# Substitutions in an antibody Fv modelled against a DPANN (2Fe-2S)-binding protein

The target was a (2Fe-2S)-binding protein from the DPANN group of archaea, and the sequence used may represent one domain of it. The modelled site combined a cysteine-rich loop, an acidic helical segment and neighboring strands.

Target sequence: MPKIISAKTKESIEVKEGEKIRDACEKLGVPFCCTNGLCGTCMIDIIEGEKNLSELTESEIDMERDKKHRLGCQCKIKNGDVKISF

Starting Fv: VH: QVQLQESGPGLVKPSETLSLTCTVSGYSINPRFSYGWIRQPPGKGLEWIGSIYYRGDTVYNPSLKTRVTISVDTSKNQFSLKLSSVTAADTAVYYCARFPSAAIRRGSSDPDLEEIWGQGTMVTVSS VL: QSALTQPPSASGSPGQSVTISCTGTSSDVGYYNYVSWYQQHPGKAPKLMIYEVSKRSSGVPDRFSGSKSGNTASLTVSGLQAEDEADYYCSSLARDARHVFGGGTKLTVL

Every effect on binding described here was predicted by computation, as was every structure, and none was measured. Binder residues are marked HC (heavy chain) or LC (light chain) and numbered sequentially along each chain; unmarked residues belong to the target. At each step, a script made substitutions in the parent, the best design up to that point.

## CDR-L3, CDR-H1 and CDR-H3

Step 1 combined HC R105Y with LC R95E. HC Arg105 had only grazed Arg65, while LC Arg95 lay against Pro31 and hydrogen-bonded to the Gly29 backbone. Predicted affinity was lower, and the parent was kept. No reliable pose emerged, so contacts could not explain the loss, although the charge reversal at LC position 95 may have contributed.

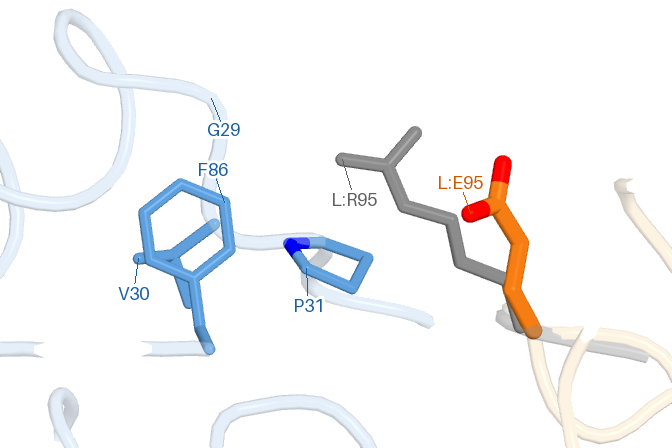
LC R95E is shown near target Gly29, Pro31 and Phe86, with the old side chain in gray, the new one in orange and target residues in blue. Here and below, any dashes link polar atoms that lie close in one sampled model; the text follows the consensus of the predictions, so the two can differ.

Step 2 paired HC R32G with HC A103Y. HC Arg32 had formed a salt bridge with Glu64, and HC Ala103 sat against Gly40 and Met43, its backbone hydrogen-bonded to Arg65. The pair was predicted to weaken binding and was dropped. The variant could not be placed with confidence. Removing the salt bridge or crowding the alanine's site could each have been responsible.

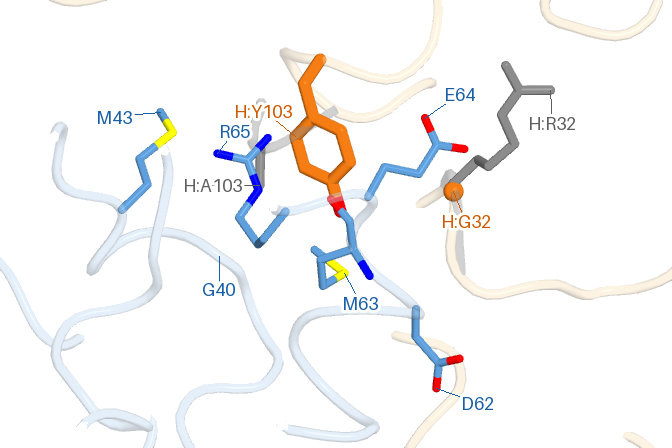
HC A103Y and HC R32G are overlaid on the parent's pose near Gly40, Met43, Glu64 and Arg65.

Step 3 made HC G107I, at a CDR-H3 glycine with no consistent target contact. Predicted affinity was much higher, and the variant became the parent. HC Ile107 rested against Glu64, Arg65 and His69. Even polar residues offer methylene groups or ring faces for packing, and the isoleucine probably covered surface that glycine could not reach. It may also have stiffened the loop.

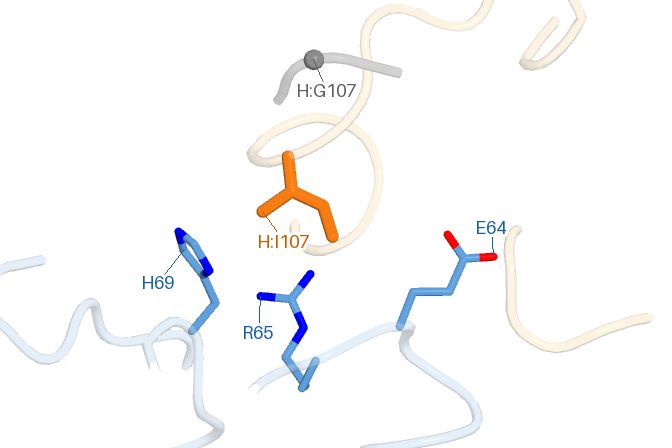
HC G107I is shown beside Glu64, Arg65 and His69, with the old binder overlaid on the new pose.

Step 4 tested LC R95K alone, replacing the arginine that touched Pro31 and the Gly29 backbone. Predicted binding was essentially unchanged, so the parent stayed. Lysine retained the Pro31 contact without the hydrogen bond, suggesting that this bond contributed little.

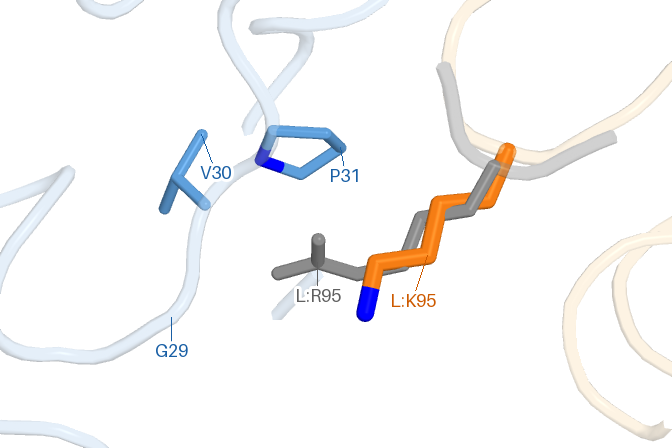
LC R95K is shown with Gly29, Val30 and Pro31.

## CDR-H3 and its neighboring loops

Step 5 brought together HC S101N, LC Y31W and LC R95K. HC Ser101 had been in marginal contact with Cys39 and Met63, as had LC Tyr31 of CDR-L1 with Pro31 and Phe86; LC Arg95 still engaged Gly29 and Pro31. The set was predicted to improve binding, and all three were carried forward. HC Asn101 hydrogen-bonded to the Leu38 backbone and met Met63, LC Trp31 lay against Pro31 and Phe86, and LC Lys95 touched Pro31. Because the lysine had been neutral alone, the gain probably came from the longer polar side chain, the broader aromatic ring or both.

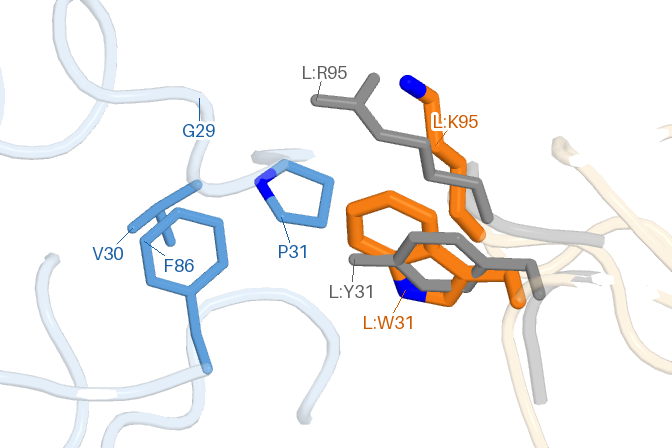
LC R95K and LC Y31W are shown near Gly29, Pro31 and Phe86.

Step 6 introduced HC P31D and HC R106K. HC Pro31, in CDR-H1, had rested on Asp62, while HC Arg106 lay along Met43 and formed a salt bridge with Asp45. The variant came out far behind in the prediction and was discarded. Its pose was too uncertain to assign contacts. Repulsion between the new aspartate and Asp62 was plausible, but could not be separated from the lysine's effect.

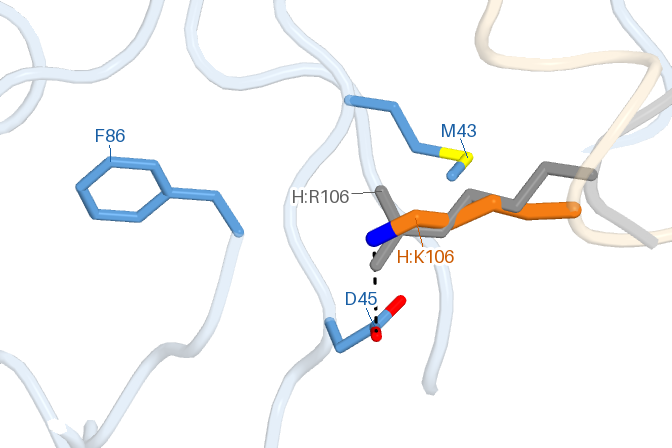
HC R106K is shown with Met43, Asp45 and Phe86.

Step 7 comprised HC A102M, LC D96M and LC A97H. HC Ala102 had brushed Met43, LC Asp96 had brushed Cys33 and Thr41, and LC Ala97 sat against Cys33. The combination was computed to be unfavorable and was not kept. HC Met102 still scarcely reached Met43, whereas LC Met96 covered Pro31, Phe32 and Cys33. LC His97 contacted Gly40 and Thr41 and hydrogen-bonded to the Cys39 backbone. Elsewhere, HC Arg55 exchanged its Glu58 salt bridge for a hydrogen bond to Ser59, and HC Asn101 lost Met63. Added bulk in CDR-L3 may have shifted the heavy chain's fit.

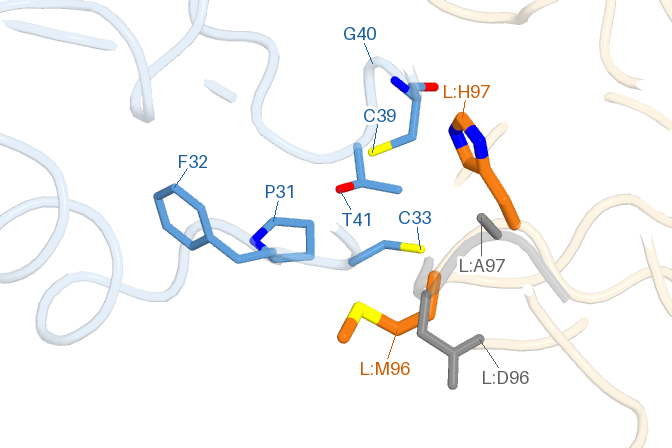
LC D96M and LC A97H are shown with Pro31, Phe32, Cys33, Cys39, Gly40 and Thr41.

In step 8, HC A102I and HC R106Y replaced the alanine near Met43 and the arginine on Met43 and Asp45. They were predicted to strengthen binding, and both entered the parent. HC Tyr106 packed against Met43 and Asp45 and hydrogen-bonded to the latter, while HC Ile102 only skimmed Cys39, Gly40 and Met43. HC Arg55 gained a hydrogen bond to Ser59, and HC Asp57 lost one to Thr35. Tyrosine's ring and hydroxyl plausibly suited a methionine beside a carboxylate, although neither substitution was tested alone.

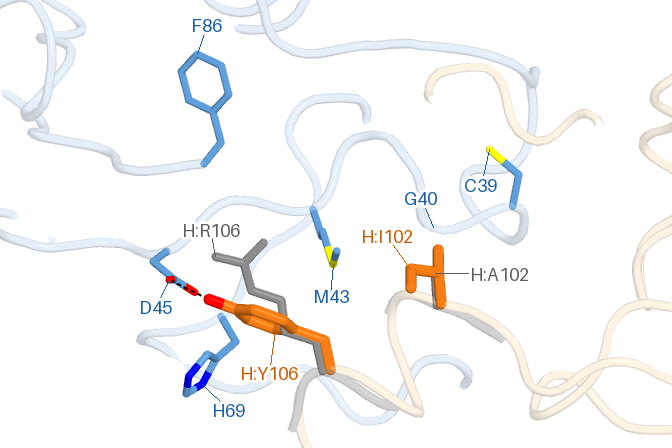
HC R106Y and HC A102I are shown near Cys39, Gly40, Met43 and Asp45.

## The heavy chain around Leu38 and the acidic helix

Step 9 made HC R32K, HC N101Q and HC I104Y. HC Arg32 had paired with Glu64, HC Asn101 had engaged Met63 and the Leu38 backbone, and HC Ile104 had covered Met63 and Glu64. Predicted affinity was much lower, and the parent was retained. Each replacement preserved those interactions, and HC Gln101 also reached Cys39. However, HC Tyr54 left Leu38, and the hydrogen bonds from HC Arg55 to Ser59 and HC Tyr106 to Asp45 disappeared. The larger CDR-H3 residues may have been accommodated at the expense of the surrounding interface.

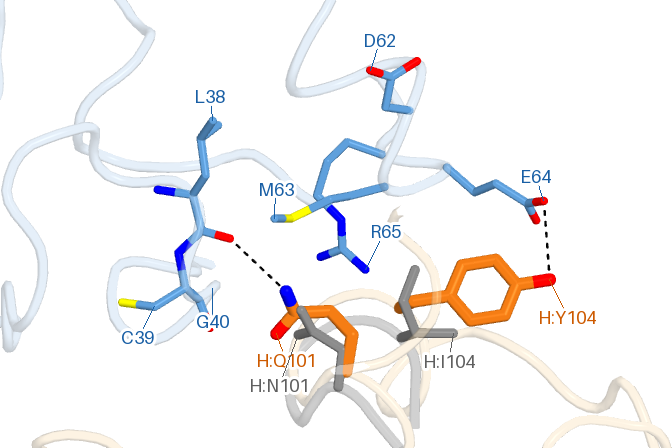
HC N101Q and HC I104Y are shown with Leu38, Cys39, Met63 and Glu64.

Step 10 joined HC P31A to the CDR-H2 substitutions HC Y54R and HC R55K. The proline had touched Asp62 and the tyrosine Leu38. The arginine had lain along Asn36 and Leu38, with salt bridges to Glu58 and Asp62 and a hydrogen bond to Ser59. The variant came out about level in the prediction and was not adopted. HC Ala31 and HC Lys55 contacted Leu38, while HC Arg54 and HC Lys55 paired with Asp62. The positions appeared to trade roles, keeping the leucine covered and positive charge beside the helix.

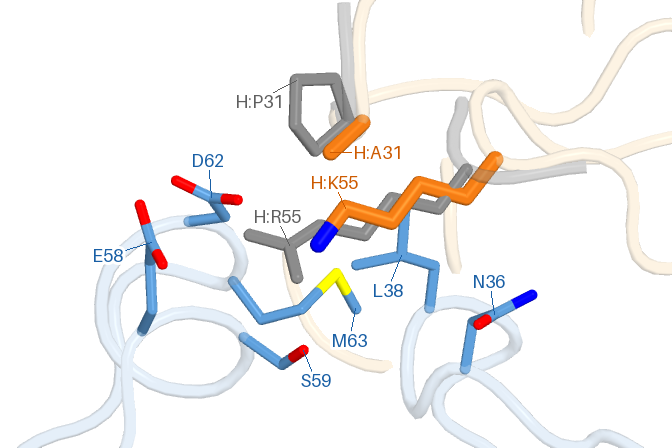
HC R55K and HC P31A are shown near Asn36, Leu38, Glu58, Ser59 and Asp62.

Step 11 tested HC Y53I with HC Y106W. HC Tyr53 had packed against Leu38 and Cys39, and HC Tyr106 against Met43 and Asp45. The pair was predicted to impair binding and was set aside. HC Ile53 kept the same partners, and HC Trp106 retained Met43 and the hydrogen bond to Asp45 but no longer packed against that aspartate. HC Arg55 lost its bonds to Glu58 and Ser59, and HC Ile107 lost Glu64. Side-chain shape may therefore have mattered at either substituted position.

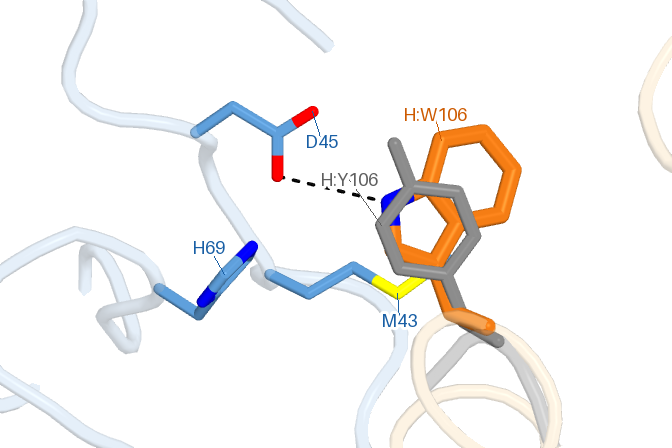
HC Y106W is shown with Met43, Asp45 and His69.

In step 12, HC Y53R and HC I102L replaced the tyrosine on Leu38 and Cys39 and the isoleucine that skimmed Cys39, Gly40 and Met43. This was computed to be strongly unfavorable, leaving the parent in place. HC Arg53 held only Cys39, HC Tyr54 lost Leu38, and HC Asp57 lost Cys34. HC Leu102 settled against Thr41 and Met43, and LC Tyr32 gained a hydrogen bond to the Thr41 backbone. Loosening CDR-H2 from the cysteine-rich loop probably outweighed these additions.

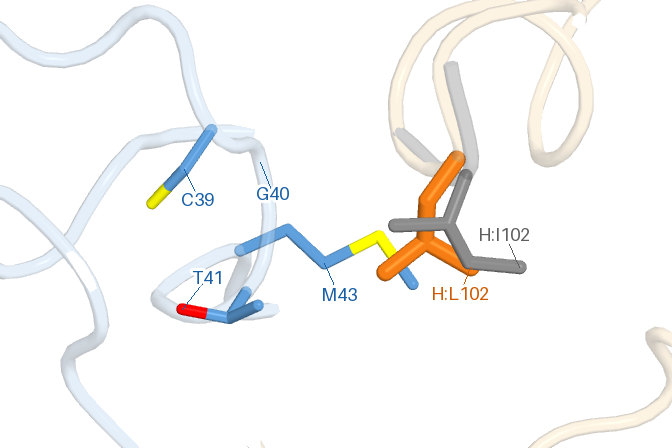
HC I102L is shown beside Cys39, Gly40, Thr41 and Met43.

## The surface around Cys33, Gly40 and Met43

Step 13 made LC A97L, at the CDR-L3 alanine resting on Cys33. Predicted affinity was lower, and the substitution was rejected. Leucine reached Cys39 and Thr41 as well as Cys33, and HC Ile102 gained packing against Met43. Yet HC Tyr53 and HC Tyr54 both lost Leu38, and HC Arg55 lost its Glu58 salt bridge. As suspected with histidine in step 7, a larger residue here seemed to unseat CDR-H2.

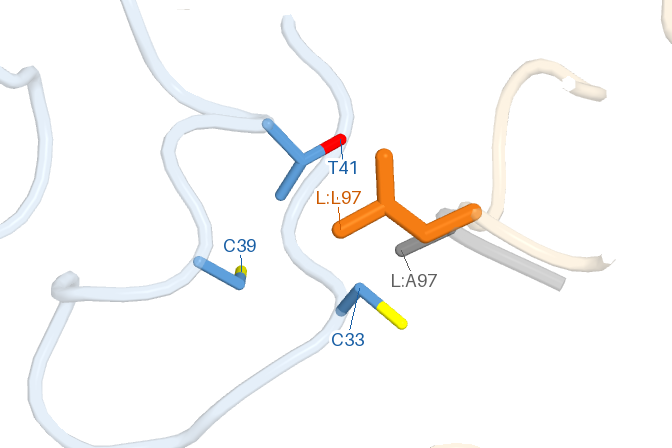
LC A97L is shown with Cys33, Cys39 and Thr41.

Step 14 combined HC A103V and HC Y106E. The alanine had contacted Gly40, Met43 and Arg65, and the tyrosine Met43 and Asp45. The pair was predicted to weaken binding greatly and was dropped. HC Val103 kept its backbone hydrogen bond and added packing against Met63 and Arg65. HC Glu106 formed a salt bridge with Arg65 but sat close to Asp45, and HC Ile107 lost His69. Repulsion between the carboxylates was a likely cause, possibly compounded by crowding from valine.

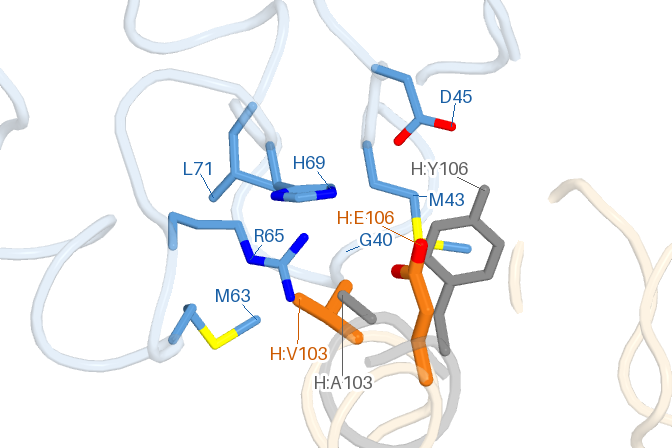
HC A103V and HC Y106E are shown near Gly40, Met43, Asp45, Met63, Arg65 and His69.

Step 15 introduced HC P31D, HC I102V and HC A103S. The proline had touched Asp62, the isoleucine had grazed Cys39, Gly40 and Met43, and the alanine had engaged Gly40, Met43 and Arg65. In the prediction the variant came out far behind, and it was not kept. HC Asp31 only brushed Leu38 and Met63, HC Val102 met Gly40, and HC Ser103 kept the backbone bond to Arg65 without alanine's packing. HC Tyr54 lost Leu38, HC Tyr106 lost Met43, and HC Arg55 lost its Glu58 salt bridge. An acid near the acidic helix, as in step 6, and a hydroxyl in a nonpolar site were both plausible liabilities.

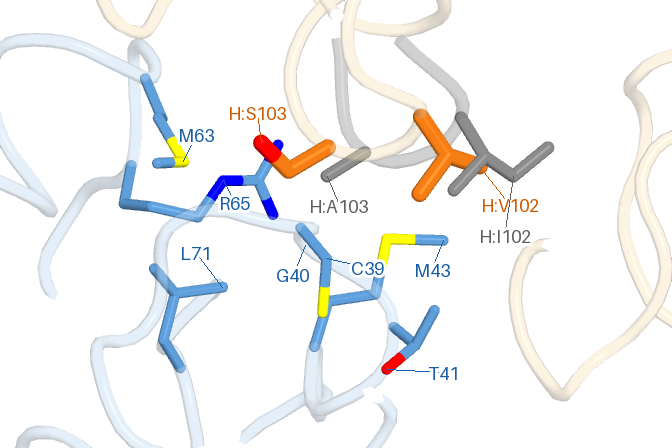
HC A103S and HC I102V are shown with Gly40, Met43 and Arg65.

## The interface as a whole

The best design was that of step 8, carrying HC S101N, HC A102I, HC R106Y, HC G107I, LC Y31W and LC R95K. Its predicted affinity was much higher than that of the starting Fv, and its interface was modelled with confidence.

Final Fv: VH: QVQLQESGPGLVKPSETLSLTCTVSGYSINPRFSYGWIRQPPGKGLEWIGSIYYRGDTVYNPSLKTRVTISVDTSKNQFSLKLSSVTAADTAVYYCARFPNIAIRYISSDPDLEEIWGQGTMVTVSS VL: QSALTQPPSASGSPGQSVTISCTGTSSDVGWYNYVSWYQQHPGKAPKLMIYEVSKRSSGVPDRFSGSKSGNTASLTVSGLQAEDEADYYCSSLAKDARHVFGGGTKLTVL

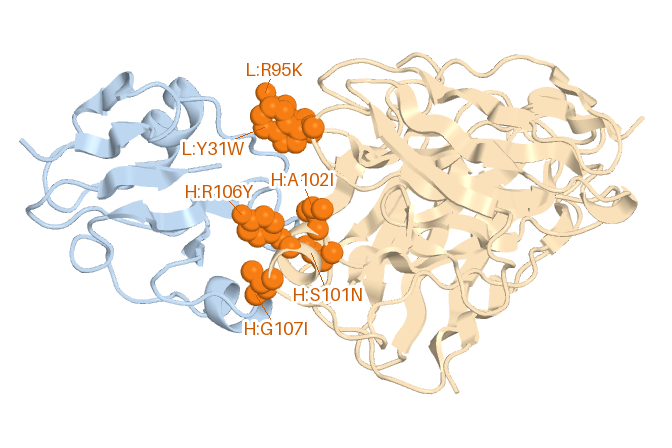
The final complex is shown with the target in pale blue, the binder in pale orange and side chains that differ from the start as orange spheres.

The predictions favored a CDR-H3 spanning the cysteine-rich loop, Met43 and the stretch from Met63 to His69. The clearest evidence supported isoleucine at HC 107, against Glu64 and His69. Support came only from combinations for asparagine at HC 101 by the Leu38 backbone, isoleucine at HC 102, tyrosine at HC 106 over Met43 and Asp45, and tryptophan at LC 31 on Pro31. Either arginine or lysine served at LC 95.

The favored interface also kept HC Tyr53 and HC Tyr54 on Leu38, HC Ile104 on Met63, LC Tyr32 on Met43, and HC Asp57 hydrogen-bonded to Asn36. Basic side chains at HC 32 and HC 55 complemented Glu64, Glu58 and Asp62, while small alanines occupied HC 103 and LC 97.

The predictions argued against bulk at LC 97 and, less directly, against replacing HC Ala103 or HC Tyr53 or placing acids at HC 31, HC 106 or LC 95. Extra local contacts tended not to improve predicted binding when CDR-H2 lost its hold on Leu38 or Glu58.